User: The target is an AraC effector-binding domain-containing protein from Pseudomonadota.

Target sequence: MDVKIVDFPPTTVAYQRYTGPFGPAIADFWDKVFNPWREQHGLGKRVTYGIGLDDPHSTPPEQCRYDACVEVAADYVAPAPASVTTLPGGRYAVARFRGQPQDIVKVWQEFYAKVLPAMGLEPRPAACFERYDAEYVEEEGGVFECDLFAPVN

Starting minibinder: RKLTKEEKLRLFYRYIVLALMQRYLWDLYDRYKENGGSIDLDEVYEEFKEEVEDDFEEWEEAEE

In silico complex, binder last:
């Protein structure tokens, strides 16, 4: 696993929040809600982020939150229903992922169980997230590709 | 069109793992450190897969 240490700058995003059970409904949220909204507002060729906000083992499924985000200018005023926030900057270990959905679990496990400790890196209490390239297009067969951001001290 | 069970499970994996990272991944990091850098990642994956399959069954029943 190739890992880069980056100083992630504070990054302004427009986002919409999915609330509900995690799983296929989030794919529908991207497909039917967020992506059409982005394209309607000229944001279709920009870096996007996927951020889980709640642990489904400790949060009822109907209350679990996930943010679909697109990078915007610092002074962007988001048309409804989107909101604007700033993703906090900080130090991250970043790995590129490409594979099937079940493969991402093994990559995250290796990331935290072997790679971070072997590099002398300590997890920081902030959200992990996925970052997608500005012109990323979903592939057939369920293969996907993104950057995995692990917050480190 | 109606998704197959396999397609639903794949999407479940894709999005559930990012939500599990708060406590689960930190516990995994601690296990590695406590075991002196000796951890069986295949065993760790099988433990997670068992949990995910249980969570998927609960999710699928709630979606009826």
């Amino acid at each position: 696993m190739d890992v880069k240490i980056v100083d992630f700058p504070p990054t302004t995003v427009a986002y919409q929040r999915y609330t509900g059970p995690f799983g296929p409904a989030i794919a529908d949220f991207w497909d039917k809600v967020f992506n059409p909204w982005r394209e309607q507002h000229g944001l279709g060729k920009r870096v996007t982020y996927g951020i889980g906000l709640d642990d489904p083992h400790s949060t009822p499924p109907e209350q679990c939150r996930y943010d679909a985000c697109v990078e915007v200018a610092a002074d962007y005023v988001a048309p409804a229903p989107a909101s604007v926030t700033t993703l906090p900057g900080g130090r991250y270990a970043v790995a590129r992922f490409r594979g099937q959905p079940q493969d991402i679990v093994k990559v995250w496990q290796e990331f935290y169980a072997k790679v971070l400790p072997a590099m002398g890196l300590e997890p920081r209490p902030a959200a992990c997230f996925e970052r997608y390239d500005a012109e990323y297009v979903e592939e057939e067969g369920g293969v996907f590709e993104c950057d995995l951001f692990a917050p480190v001290n | 069109r109606k998704l197959t069970k396999e397609e639903k499970l794949r999407l479940f994996y894709r999005y559930i793992v990012l939500a599990l990272m708060q406590r689960y991944l930190w516990d995994l990091y601690d296990r590695y450190k406590e075991n002196g850098g000796s951890i069986d990642l295949d065993e760790v994956y099988e433990e997670f897969k068992e949990e995910v399959e249980d969570d998927f069954e609960e999710w699928e029943e709630a979606e009826e």

All structures and binding outcomes here are predictions, with no measurements behind them.

How does the binder swap Leu25→Gly change predicted affinity?

Model: Predicted affinity rises, making this variant the parent for further swaps. Leu25, in the binder's first helix, rests against target Trp108 and Tyr112, whereas glycine only grazes Tyr112. Binder Met21 now reaches that tyrosine, and binder Val17 meets target Ile104. Removing bulk may let the helix settle more snugly.

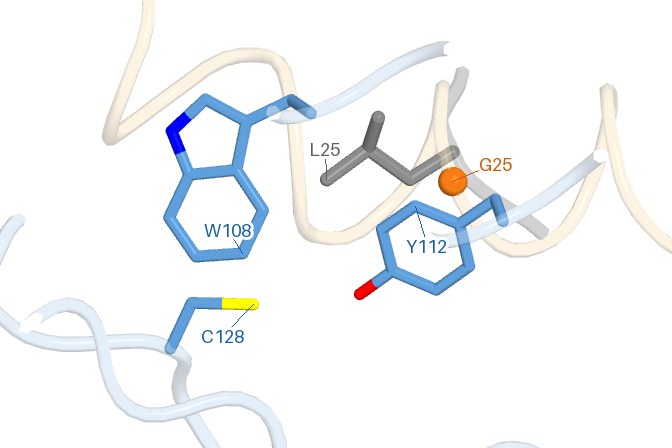
Leu25→Gly beside target Trp108 and Tyr112, with the old side chain gray, the new residue orange and target residues blue. These views use one predicted model apiece and draw its polar contacts as dashes; some don't hold up in repeat predictions, and the text doesn't count them.

User: After Leu11→Val and Tyr45→Arg, how well does it bind?

Model: Probably far less well, so the parent stays. The shorter Val11 keeps target Pro24 but loses Ala27. In the binder's second helix, Arg45 hydrogen-bonds to target Gln109, but gives up tyrosine's contact with Val105 and brings positive charge beside Lys106. Either loss of nonpolar contact could contribute.

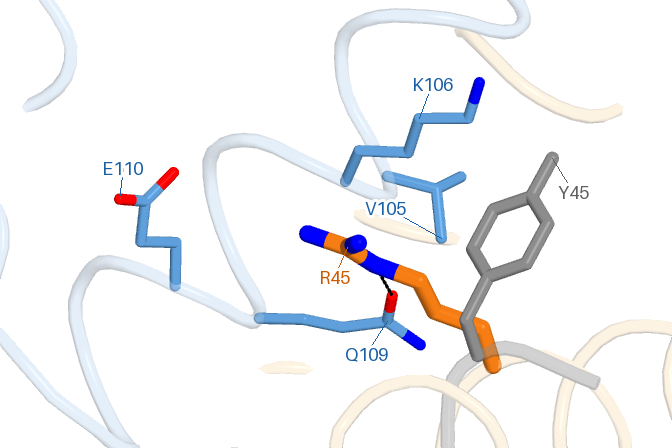
Tyr45→Arg near target Val105, Lys106 and Gln109.

User: If built, would a variant with Leu20→Tyr and Gln22→His beat the parent?

Model: Probably not; it is predicted to fall short. Binder Tyr20 touches target Pro56 and His57, as leucine does. Binder His22 hydrogen-bonds to the target backbone from Gly52 to Asp54, where glutamine bonds only to Gly52. These added contacts leave the decline unexplained.

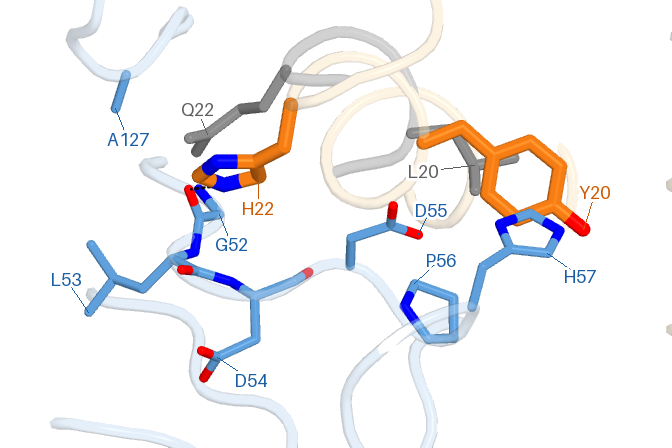
Leu20→Tyr and Gln22→His along target Gly52 to His57.

User: Can Ala19→Gly with Gln22→Asn be regarded as beneficial?

Model: No, the pair is predicted to be inconsequential and is not kept. Binder Gly19 loses alanine's close fit against target Phe22 and Pro56, while binder Asn22 adds a hydrogen bond to the backbone of target Asp54. The effects may cancel, or both may be small.

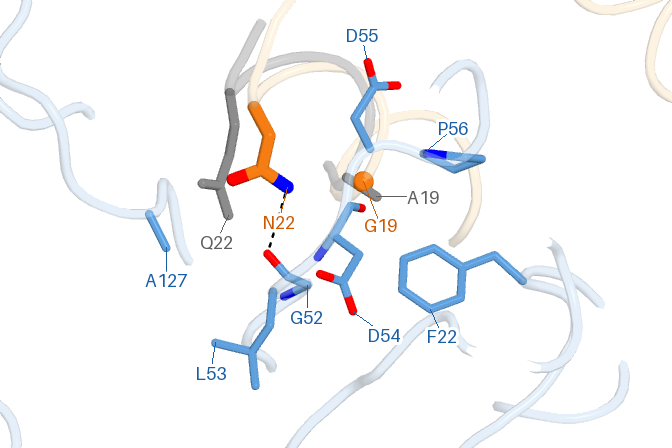
Ala19→Gly and Gln22→Asn near target Phe22, Asp54 and Pro56.

User: If Leu18→Tyr and Trp59→Leu were the only differences from the parent, would binding remain the same?

Model: No, predicted binding drops sharply. In the parent, Leu18 lies against target Cys128, Phe129 and Glu130, and second-helix Trp59 covers target Pro24. The variant cannot be placed reliably on the target. Tyrosine may crowd the first site, or leucine underfill the second.

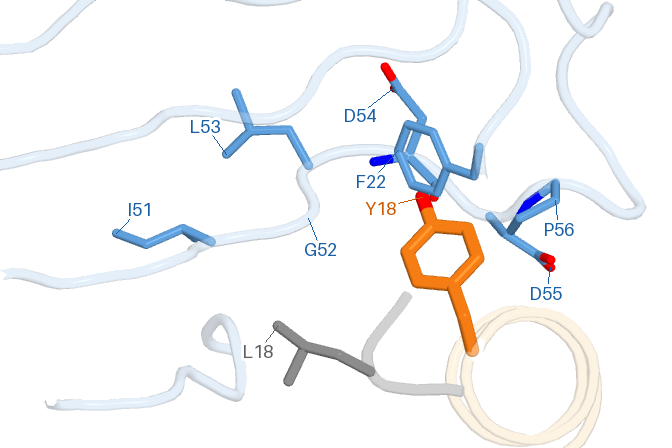
Leu18→Tyr, overlaid on the parent's pose, near target Phe22, Ile51 and Gly52.

User: Suppose Phe12→Asp and Leu28→Phe were present. Would this be a poorer binder?

Model: Yes, a much poorer one by prediction, with no dependable bound arrangement. The parent's Phe12 touches target Pro24, and its Leu28 fits against target Gln109, Tyr112 and Ala113. A charge beside nonpolar proline or a rigid ring against the target helix could be responsible.

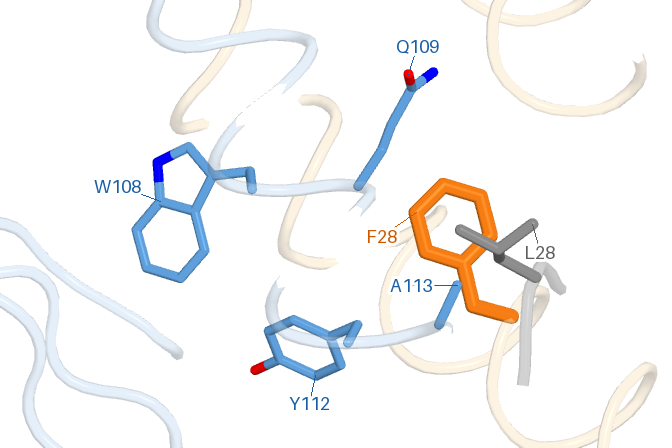
Leu28→Phe beside target Gln109, Tyr112 and Ala113.

User: Describe the change in predicted affinity from Leu20→Arg and Arg23→Glu.

Model: Predicted affinity rises, and both swaps carry forward. The salt bridge to target Asp55 passes from binder position 23 to Arg20, a helical turn away, which retains leucine's contact with target His57. Binder Glu23 hardly reaches the aspartate. Position 20 may present the positive charge better, though neither swap is tested alone.

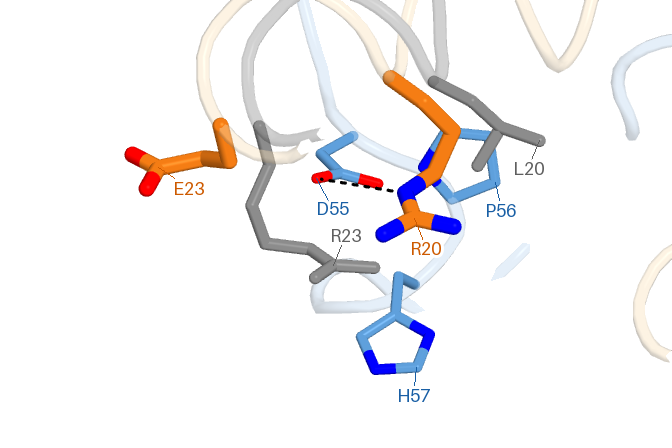
Leu20→Arg and Arg23→Glu beside target Asp55, Pro56 and His57.

User: After Tyr13→Met and Ile16→Tyr, how well does it bind?

Model: Probably better than before, so this becomes the parent. Binder Ile16 only skims the target, whereas tyrosine reaches the target loop at Pro56 and His57 and hydrogen-bonds to the histidine. Binder Met13 keeps target Val105 but loses Gln102. The added loop contact is a plausible cause, although methionine may contribute.

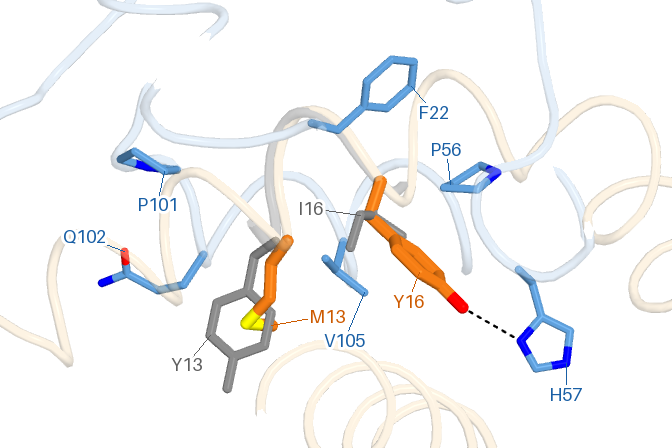
Tyr13→Met and Ile16→Tyr with target Pro56, His57, Gln102 and Val105.

User: Assuming the Tyr29→Ser variant were built, would it beat the parent?

Model: Probably not; it is predicted to fall far short. Binder Tyr29, late in the first helix, spreads across target Leu116, Pro117 and the loop from Leu121 to Pro123. With serine, no trustworthy placement emerges. This lone swap suggests that the ring is an anchor that a small polar side chain cannot replace.

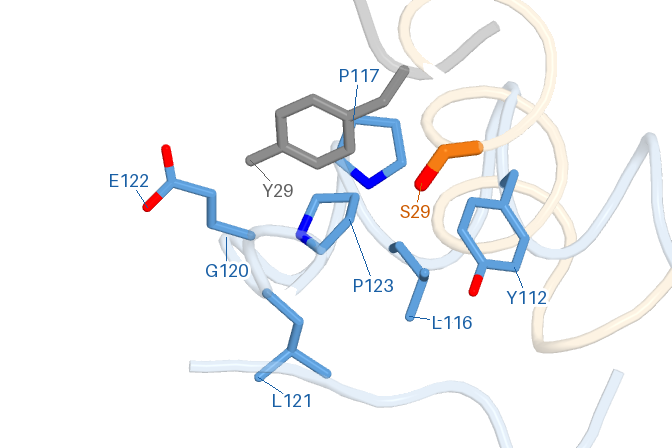
Tyr29→Ser, overlaid on the parent's pose, near target Leu116, Pro117 and Pro123.

User: Can Arg10→Met with Met21→Gly be considered helpful for engaging the target?

Model: No, the pair is predicted to be detrimental. Binder Met10 adds contact with target Pro101, but Gly21 gives up methionine's packing against target Trp108, Tyr112 and Cys128. Binder Tyr29 also loses much of its contact. Emptying position 21 may unsettle this stretch of helix.

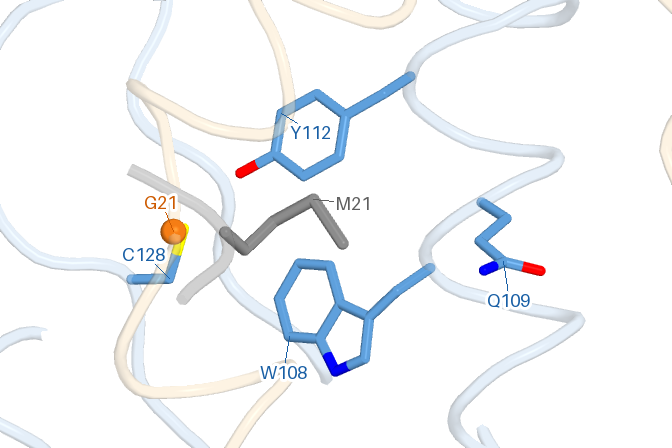
Met21→Gly beside target Trp108, Tyr112 and Cys128.

User: If only Ala19→Gly and Asp27→Glu differed from the parent, would binding stay the same?

Model: Yes, it is expected to stay about the same, and the parent stands. Binder position 27 makes no lasting target contact with either acid. Binder Gly19 again loosens contact with target Phe22 and Pro56, so alanine's methyl group seems dispensable.

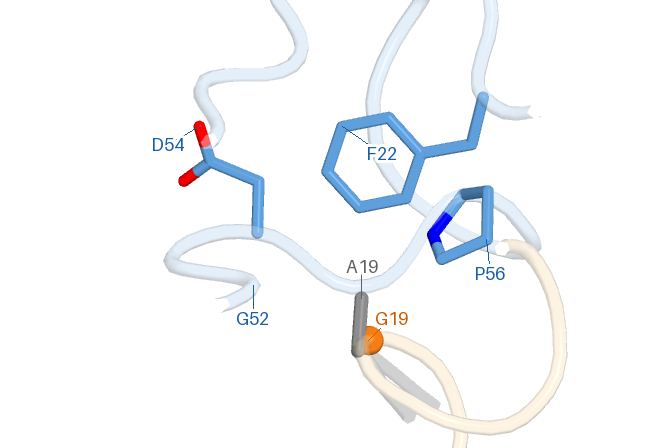
Ala19→Gly near target Phe22, Gly52 and Pro56.

User: Suppose Leu11→Lys and Gln22→Asn were present. Would binding suffer?

Model: No, it is predicted to be about as good, leaving the parent unchanged. Binder Lys11 still touches target Gly23 and Pro24, perhaps through its hydrocarbon stem, but loses Ala27 and Pro101. Binder Asn22 trades contact with target Ala126 for a hydrogen bond to the Cys128 backbone.

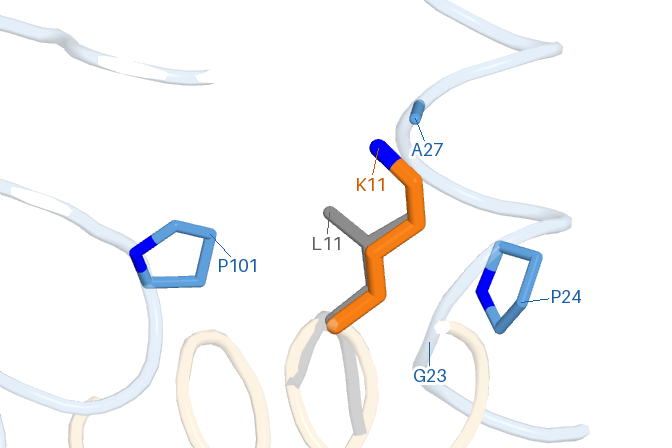
Leu11→Lys among target Gly23, Pro24, Ala27 and Pro101.

User: What happens to predicted affinity with Phe12→Asn and Tyr32→Arg?

Model: It falls steeply in the prediction. Binder Tyr32 lies along target Ala113, Lys114, Pro117 and Ala118, while arginine instead forms a salt bridge with target Glu122. Binder Asn12 touches target Pro24, where phenylalanine had little contact, but binder Tyr16 loses target His57. The salt bridge seems a poor trade for broad ring packing, though either swap could be at fault.

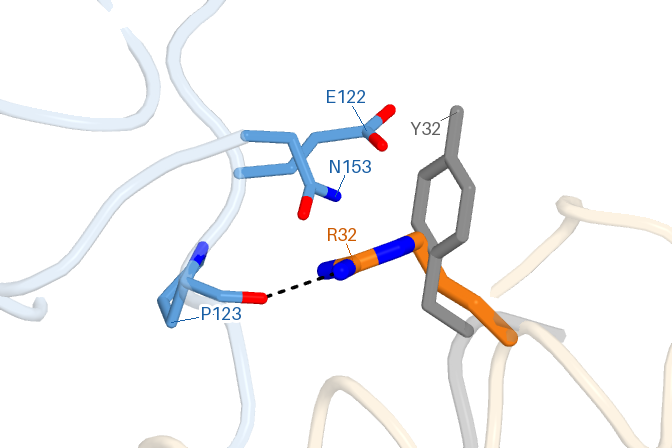
Tyr32→Arg near target Glu122 and Pro123, with the parent overlaid on the new pose.

User: After Arg14→Lys and Gln22→Asn, how well does it bind?

Model: Probably better, and both swaps are kept. Binder Lys14 preserves arginine's packing, its salt bridge to target Glu130 and its hydrogen bond to target Tyr132. Binder Asn22 again bonds to the backbone of target Cys128. Earlier pairs containing Asn22 bring no gain, hinting that lysine matters, but the contacts do not show why.

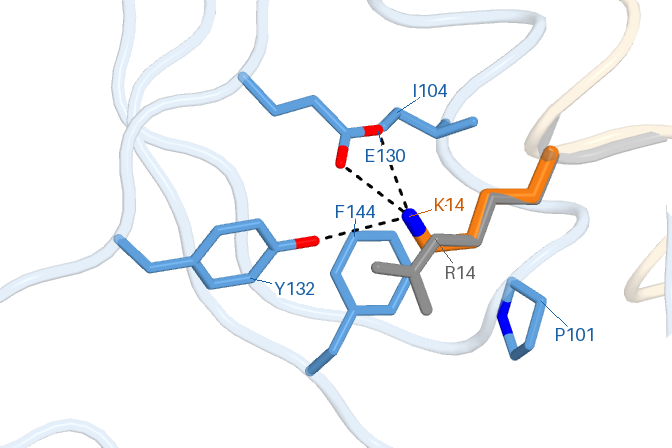
Arg14→Lys among target Glu130, Tyr132 and Phe144.

User: Would a variant built with Tyr29→Ser and Tyr32→Phe beat the parent?

Model: Probably not; predicted binding is far weaker, and its position on the target is uncertain. In the parent, both tyrosines flank target Pro117, and Tyr29 hydrogen-bonds to the backbone of target Leu121. Ser29 is already damaging alone, so this says little about Phe32.

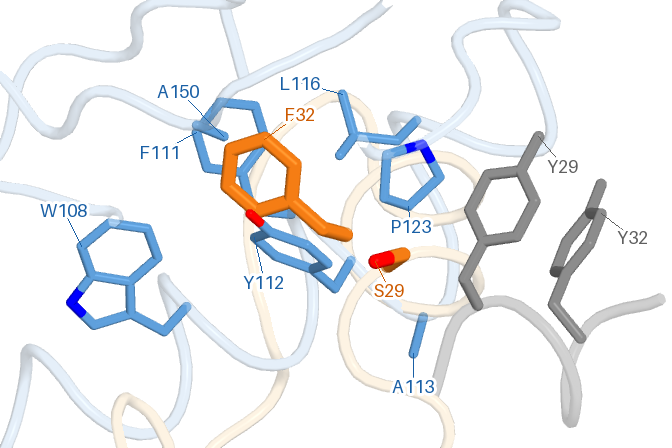
Tyr29→Ser and Tyr32→Phe, overlaid on the parent's pose, near target Tyr112, Leu116 and Pro123.

User: Can Ile39→Leu with Asp55→Lys be regarded as beneficial?

Model: No, predicted binding hardly changes, and neither is kept. In the binder's connecting loop, Leu39 makes less contact than isoleucine with target Ala113. In its second helix, Lys55 replaces aspartate's hydrogen bond to target His57 with one to that residue's backbone, while binder Tyr16 loses the histidine. Gains and losses may balance.

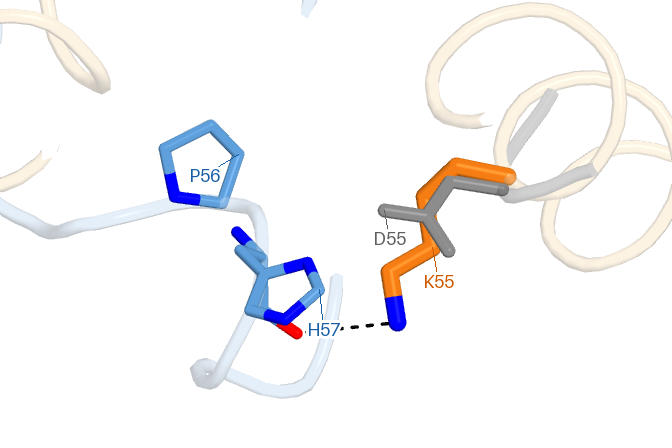
Binder Asp55→Lys beside target Pro56 and His57.

User: Which design is best overall, and what does this target want?

Model: The best carries Tyr13→Met, Arg14→Lys, Ile16→Tyr, Leu20→Arg, Gln22→Asn, Arg23→Glu and Leu25→Gly. It is predicted to bind far better than the start, with a confidently modelled interface.

Final sequence: RKLTKEEKLRLFMKYYVLARMNEYGWDLYDRYKENGGSIDLDEVYEEFKEEVEDDFEEWEEAEE

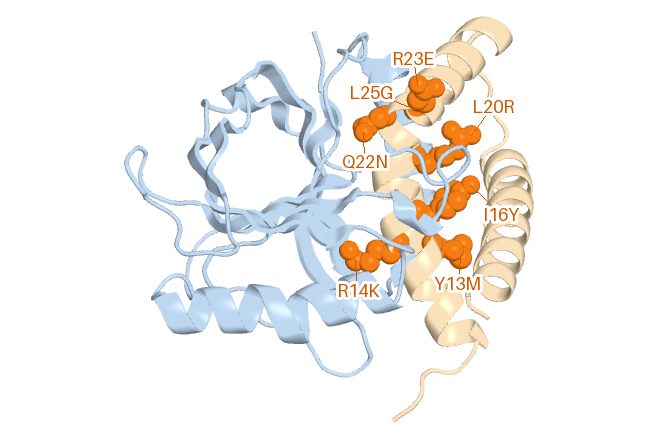
The final complex, with the target pale blue, the binder pale orange and changed side chains as orange spheres.

The predictions favor an interface carried mainly by the binder's first helix. The clearest lessons come from single swaps: keep Tyr29 against the target patch from Leu116 to Pro123, and prefer glycine to leucine at binder position 25, opposite target Tyr112.

Paired swaps give more tentative support to Lys14 facing target Glu130, Arg20 facing target Asp55, Tyr16 reaching target His57, and Asn22 bonding to the target backbone. They also favor retaining the binder's nonpolar Leu18, Met21 and Leu28 and aromatic Tyr32, Tyr45 and Trp59. Binder positions 19, 27, 39 and 55 appear to tolerate the swaps tried.

The predictions argue against replacing those aromatics with small or charged side chains, putting rings at binder positions 18 or 28, or assuming that extra hydrogen bonds alone improve a design.